The target is a DUF5348 domain-containing protein from Psychrobacter. Its binding site combines strands rich in aromatic side chains with loops bearing many acidic ones.

Target sequence: MIKSGDKLICTCGNDFFIEGSVYTVGSIISDKFFQINVGANDEYWYATKDSEGIYVRFNEEDHLVNDAFFALLKHQC

Starting antibody Fv: VH: QVQLQESGPGLVKPSQTLSLTCSFSGFSLSDETVVAGWIRQPSGKGLEWLAHILPLDIKHYNPSLKSRLTISKDTSKNQVSLKITSVTAADTAVYFCAHALISRKYFTYWGQGTLVTVSS VL: DIQMTQSTSSLSASVGDRVTITCRASQSISKILNWYQQKPGKAVKLLIYYASRLRSGVPSRFSGSGSGTDYTLTISSLQQEDFATYFCQQKTGNSSTFGQGTKLEIK

This is the structural model for those sequences.
């Protein structure tokens, strides 16, 4: 279950998400949708969690921008 | 074919509530990726974002107008509505509805707009 | 809120001209800057998204560039159908803001 403040590592990046970088989960919308925070100015994207994994969908309309994928960082003490 | 069609009163008197409806075809407002919004343009002026509604009835409003705005959707009719209370001449504008994908930070499709005039 | 300024409200040009329209943000933005074309009585049309990406179906004479606070839309060889009003738009957090628009008129 994804919670606000969880850390996600980008496993596949694009122009907006850097592979290997760590991002923080923002507001939770549902079990499926939540905000992933990026940088300054209260910037965020809506991420999806489903059977494909954790991702921000870009490649829906024009196929020119790759989707970004993430993994939850599980080793929290 | 994606189409958005605004419907409005044409003329509204000052202090009344302005009600607008947008009908969507070619996609469903029950789709969990779809965002619908409203933008207006006063005559000879630029575009002003008013509100948008996300899946699960999550709503965001232009902060300067929030106290007067109500956005809602009826997924059974595939419609989005906007109400603006206590209108004045400053609310005279062409009103557009627009579509966005939740994953994108731009408006993908727009309606042709409907003129609303606030006049005594 | 971030304000978007298009300092030129109208521009006169001839068919075949190279035209540049500018948009300035009140503070640095992360290239989430989009350009739209508006013609009277027509639905508004997205041209460029995320500063420089051309929407499918938009002619290649349109291009966008910029970073930080300064962004431009360029039409490399103006065509008759390009006479319209052009708006920039950004989204930060929950809010969208638009520039005031630049009307491109026939000279």

Binder residues carry H: or L: for the heavy or light chain, each numbered sequentially, and target residues have no prefix. All structures and outcomes here are computed predictions, untested by experiment.

## Round 1: L:I32F

In CDR-L1, L:Ile32 rests against the target's Phe16 and Trp45. Does phenylalanine here gain or lose affinity? It is predicted to lose affinity, so the start remains our working design. The ring keeps Trp45 but trades Phe16 for Val38 and Glu43, perhaps because it is too bulky for the original niche.

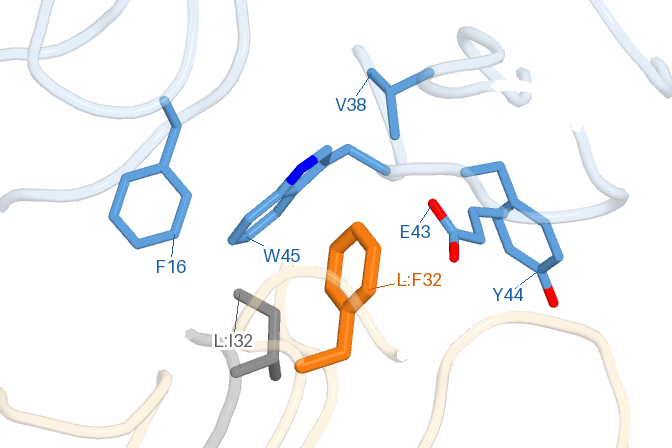
L:I32F, with the old side chain gray, the new one orange, and target Phe16, Val38, Glu43 and Trp45 blue. These views use one predicted model apiece and draw its polar contacts as dashes; the text goes by what most predictions agree on, which may be fewer bonds.

## Round 2: L:N94D

L:Asn94 in CDR-L3 hydrogen-bonds to Tyr44. Would you agree with a colleague who expects aspartate to bind more poorly? No, it is predicted to bind more strongly, and we carry it forward. Aspartate bonds to Tyr44 through both backbone and side chain and also lies against it, a closer fit that may explain the gain.

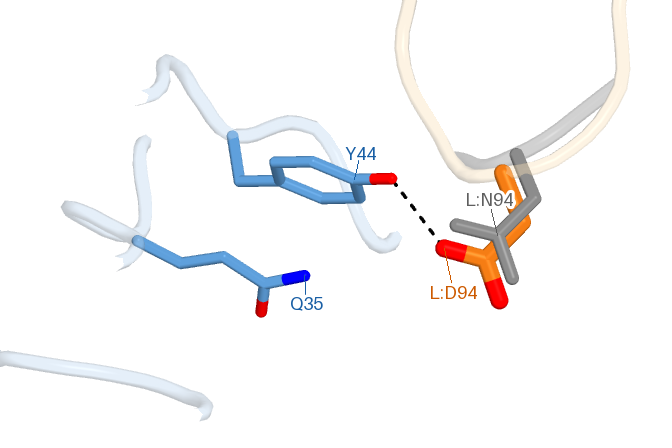
L:N94D beside target Gln35 and Tyr44.

## Round 3: H:T33M

H:Thr33 in CDR-H1 touches Phe33. Does methionine hold the target more tightly? Seemingly not; the modelled grip loosens. Methionine meets the same ring without finding another partner, so its extra greasy length appears to buy nothing.

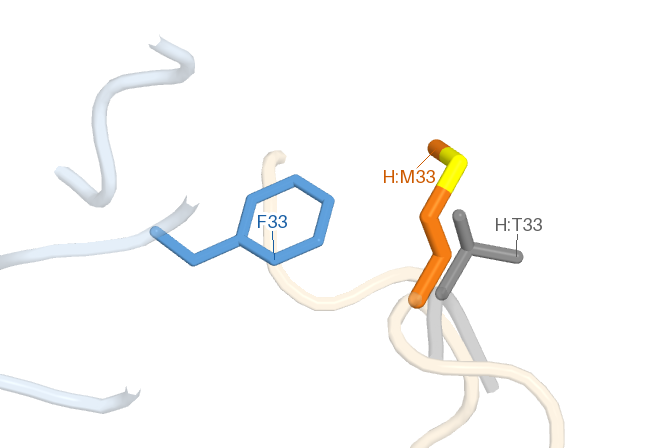
H:T33M beside target Phe33.

## Round 4: L:K31M

L:Lys31 in CDR-L1 forms a salt bridge with Asp15 and leans on Phe16. Is affinity gained or lost with methionine? Predicted affinity falls. The neutral side chain only grazes both residues, and losing the charge pair is a likely cost.

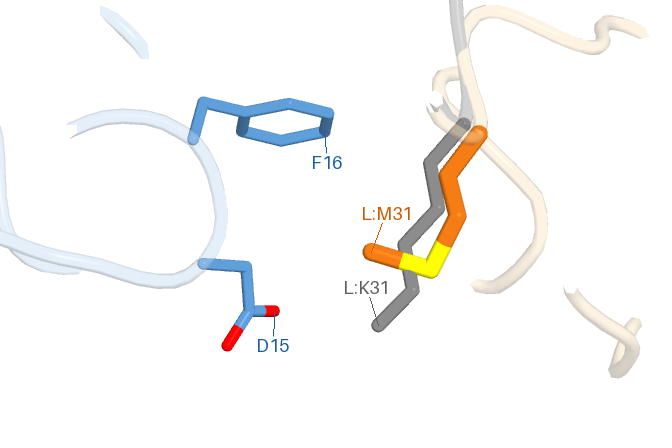
L:K31M near target Asp15 and Phe16.

## Round 5: H:P55I + H:R104L

H:Pro55 in CDR-H2 just brushes Ile29, while H:Arg104 in CDR-H3 touches Arg57 and bonds to the Asn59 backbone. Is it true that isoleucine and leucine in their places bind more poorly? No, computed binding strengthens, and both join the working design.

H:Ile55 covers Ile29 and Phe33, and H:Leu104 lies along Arg57 through Glu60. Better hydrophobic packing may help, as may removing a positive charge beside Arg57, but we cannot credit either substitution alone.

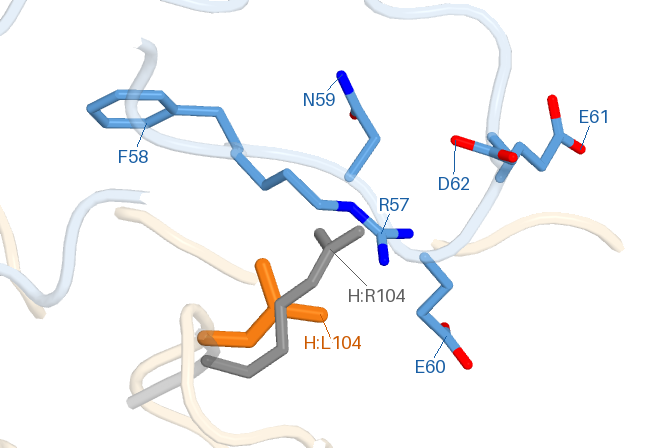
H:R104L along the target loop from Arg57 to Asp62.

## Round 6: H:I102V

H:Ile102 in CDR-H3 sits against Phe33 and Tyr46. Does valine tighten the hold? Apparently not; the predicted hold is far weaker. Valine reaches both rings, so the contacts do not explain so large a loss, though a side chain one carbon smaller may fill the space less well.

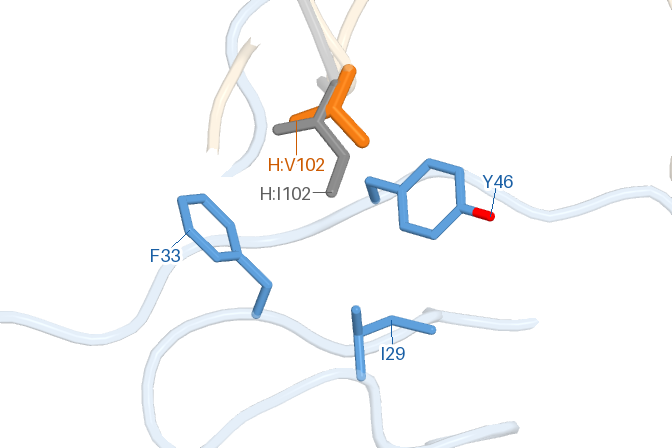
H:I102V among target Ile29, Phe33 and Tyr46.

## Round 7: L:Y50F

L:Tyr50 in CDR-L2 nestles among Phe16, Trp45 and Phe58. What happens to affinity with phenylalanine? It drops sharply in the prediction. The ring keeps its partners, while H:Leu104 slips from Phe58 and Asn59. The hydroxyl may help position its surroundings, although it shows no bond to the target.

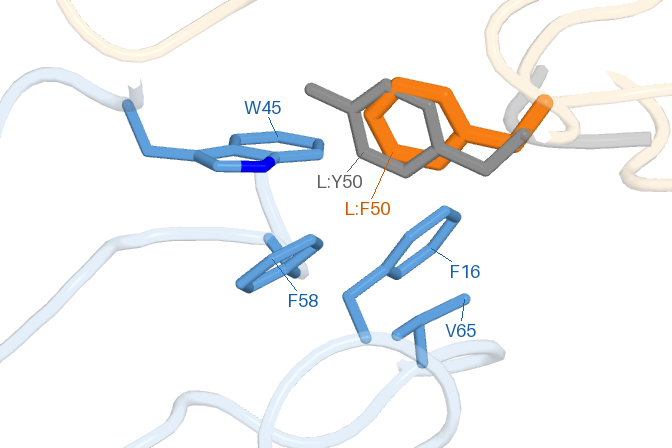
L:Y50F among target Phe16, Trp45 and Phe58.

## Round 8: H:Y106R

H:Tyr106 in CDR-H3 lies against Glu60. A colleague thinks arginine will bind more poorly; do you? The prediction sides with the colleague, by a wide margin. Arginine only skims Glu61, and H:Ile102 and H:Leu104 lose contacts too. The ring probably supports the loop in a way that a positive charge cannot.

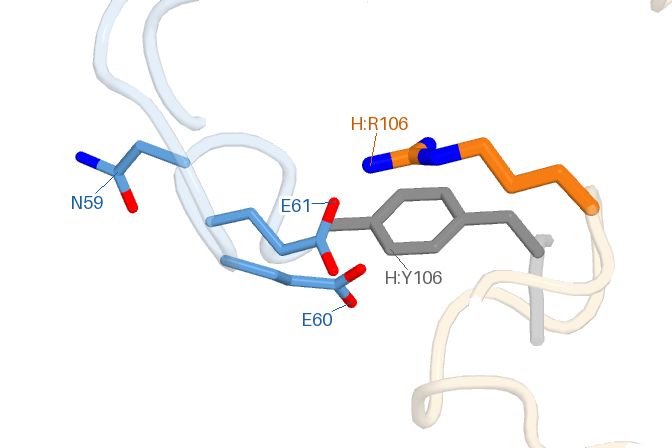
H:Y106R near target Asn59, Glu60 and Glu61.

## Round 9: L:R53Y

L:Arg53 in CDR-L2 currently touches Phe16. Does tyrosine grip more firmly? Seemingly not; the modelled grip stays similar, and we keep arginine. Tyrosine hydrogen-bonds to Asp15 and meets Leu64 and Val65, apparently an even exchange.

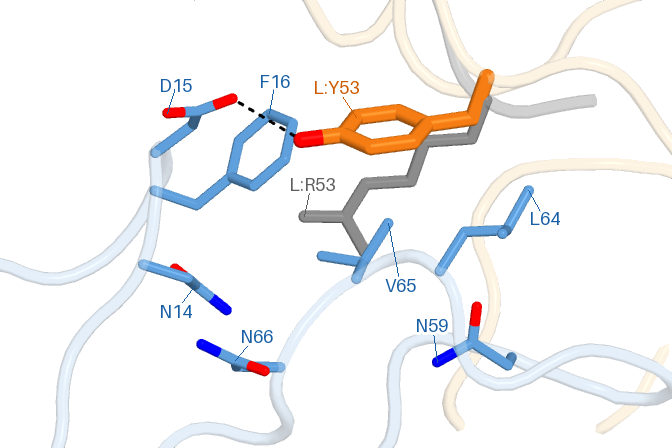
L:R53Y with target Asp15, Phe16, Leu64 and Val65.

## Round 10: L:K31W

In the working design, L:Lys31 now contacts just Phe16. Does tryptophan gain or lose affinity? Neither; predicted affinity is conserved, and lysine stays. Tryptophan also rests on Phe16. Unlike methionine earlier, it has no Asp15 salt bridge to replace, which may explain the tolerance.

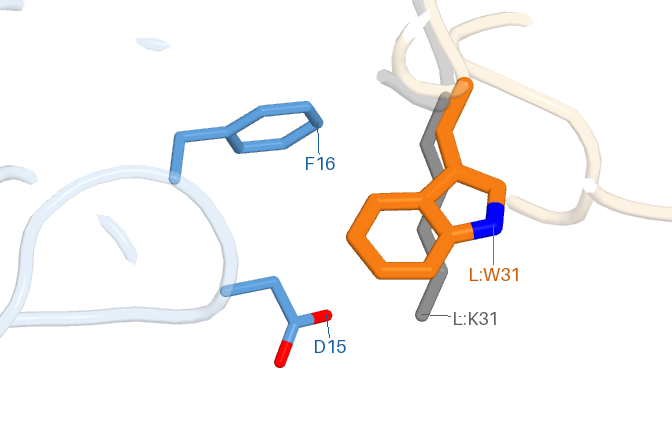
L:K31W near target Asp15 and Phe16.

## Round 11: H:Y106N + L:K31V

H:Tyr106 touches Glu60, and L:Lys31 touches Phe16. Would asparagine and valine, respectively, bind more poorly, as a colleague suggests? Yes, computed binding is much weaker. Valine keeps Phe16, but asparagine makes no lasting contact with the target. Round 8 points to the missing tyrosine, although this pair cannot separate the effects.

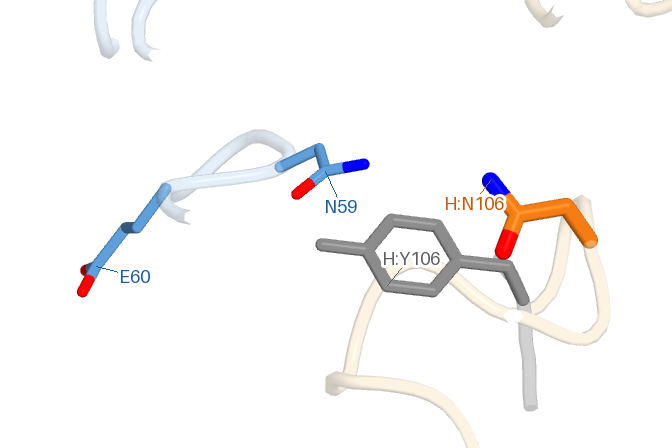
H:Y106N near target Asn59 and Glu60.

## Round 12: H:T33E

H:Thr33 now only grazes Phe33. Does glutamate hold on more tightly? Seemingly yes; predicted binding improves, and the substitution enters the working design. Glutamate lies against Phe33 and forms a salt bridge with Arg57. Since methionine also reaches Phe33 yet fares worse, the charge is the likelier benefit.

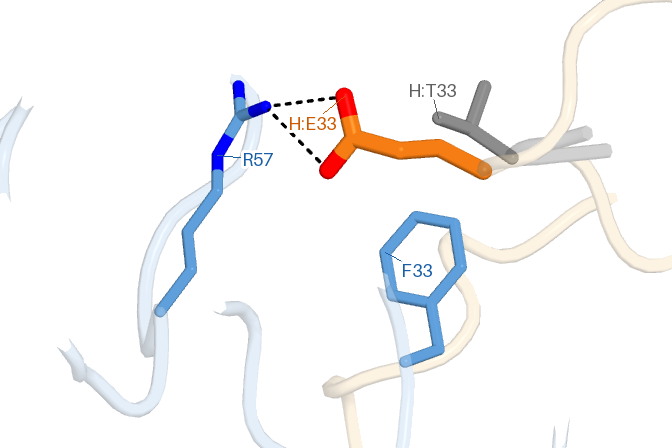
H:T33E with target Phe33 and Arg57.

## Round 13: H:L101V

H:Leu101 in CDR-H3 contacts Arg57 and Glu60. Does valine raise or lower affinity? It lowers the computed affinity. Valine scarcely reaches Arg57 and leaves Glu60, suggesting that this position needs leucine's length.

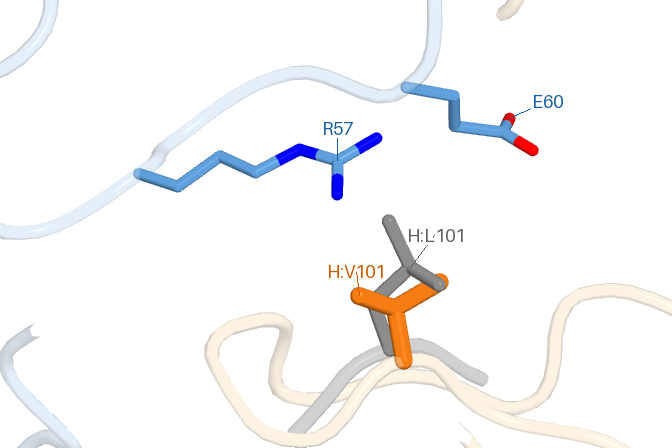
H:L101V near target Arg57 and Glu60.

## Round 14: L:R55N

L:Arg55 in CDR-L2 makes a salt bridge with Glu61. Should we believe a colleague who expects poorer binding from asparagine? Yes, going by the prediction. Shorter and uncharged, asparagine finds no stable partner, so the lost bridge is the probable cause.

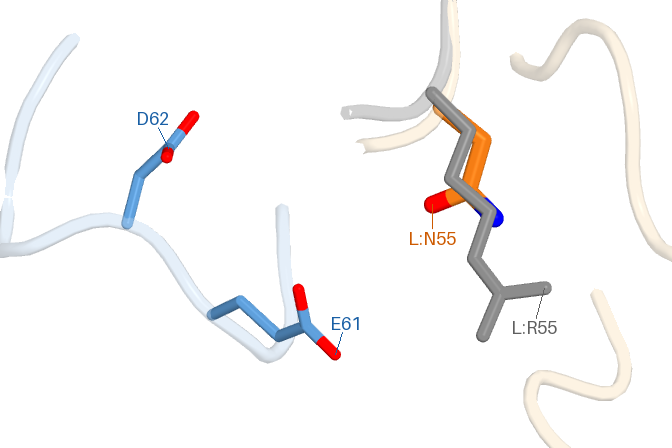
L:R55N near target Glu61 and Asp62.

## Round 15: H:E32V

H:Glu32 in CDR-H1 leans on Phe33. Does valine give a firmer grip? Seemingly not; the modelled grip loosens greatly. Valine still touches Phe33, so the local contact offers no explanation. H:Leu54, H:Tyr106 and H:Thr108 all lose contacts, which may reflect a wider shift.

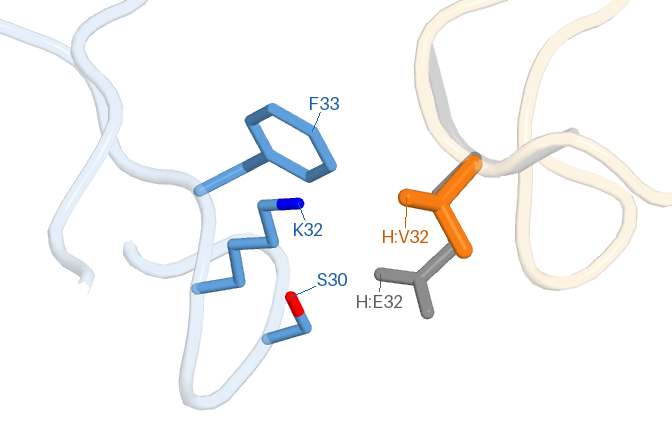
H:E32V beside target Ser30, Lys32 and Phe33.

## Round 16: H:L104Y

H:Leu104 lies along Phe58, Asn59 and Glu60. Does tyrosine bring a gain or a loss in affinity? The prediction is a loss. Tyrosine adds hydrogen bonds to Arg57 and the Asn59 backbone, but the bridge from H:Glu33 to Arg57 disappears. The larger ring may disturb better interactions than it supplies.

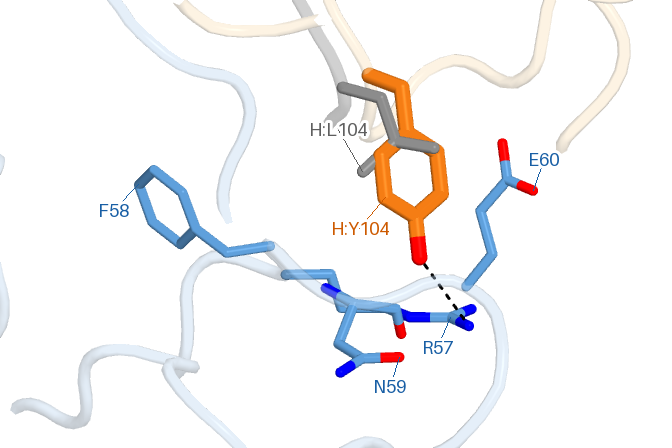
H:L104Y along target Arg57, Phe58, Asn59 and Glu60.

## Round 17: H:K105R

H:Lys105 in CDR-H3 pairs with Glu43, bonds to the Tyr44 backbone and rests on Trp45. Is it true, as a colleague suspects, that arginine binds more poorly? Yes, it is predicted to bind far more poorly. Arginine retains Tyr44 and Trp45 but loses the Glu43 salt bridge, perhaps because its broad, flat tip fits badly there.

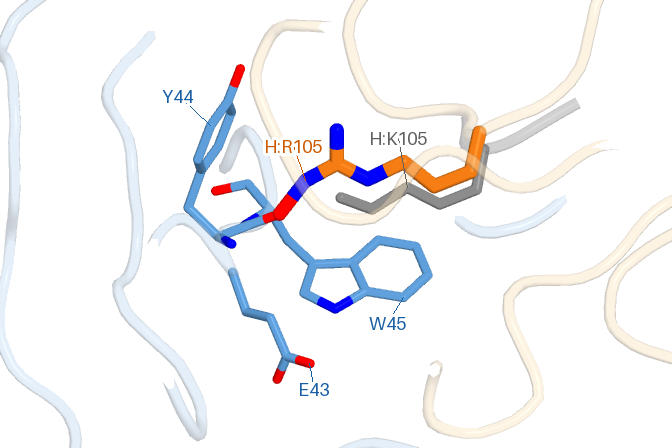
H:K105R with target Glu43, Tyr44 and Trp45.

## What does this target want?

The best design in the series carries H:T33E + H:P55I + H:R104L + L:N94D and is predicted to bind far better than the start.

Its sequence: VH: QVQLQESGPGLVKPSQTLSLTCSFSGFSLSDEEVVAGWIRQPSGKGLEWLAHILILDIKHYNPSLKSRLTISKDTSKNQVSLKITSVTAADTAVYFCAHALISLKYFTYWGQGTLVTVSS VL: DIQMTQSTSSLSASVGDRVTITCRASQSISKILNWYQQKPGKAVKLLIYYASRLRSGVPSRFSGSGSGTDYTLTISSLQQEDFATYFCQQKTGDSSTFGQGTKLEIK

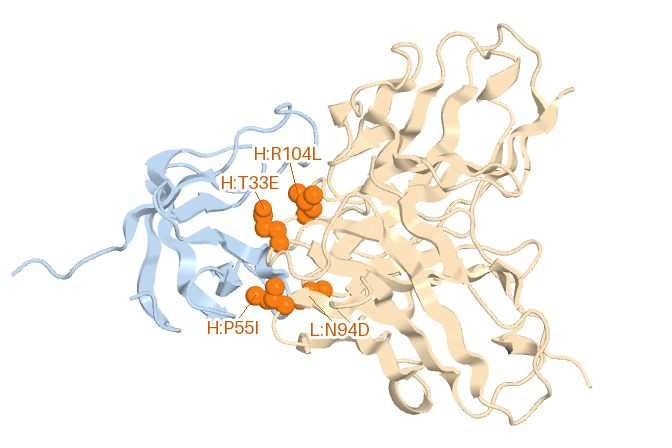
The final complex, with the target pale blue, the binder pale orange and side chains that differ from the start as orange spheres.

Against the target's aromatic and hydrophobic residues, the predictions favor closely sized side chains: H:Ile102 on Phe33 and Tyr46, and L:Ile32 and L:Tyr50 on Phe16 and Trp45. Along the loop from Arg57 to Glu60, they favor the reach of H:Leu101 and the ring of H:Tyr106. The aliphatic H:Ile55 and H:Leu104 are favored as a pair.

They also favor well-placed charges: H:Glu33 facing Arg57, H:Lys105 facing Glu43 and L:Arg55 facing Glu61, with L:Asp94 hydrogen-bonding to Tyr44 and H:Glu32 retained beside Phe33. L:Lys31 and L:Arg53 each tolerate the aromatic replacement tried, without benefit.

The predictions argue against shortening the CDR-H3 hydrophobic residues, enlarging L:Ile32 or H:Leu104 into rings, and breaking salt bridges. Even conservative substitutions deserve caution, since those at H:Ile102, H:Lys105 and L:Tyr50 all bring large predicted losses.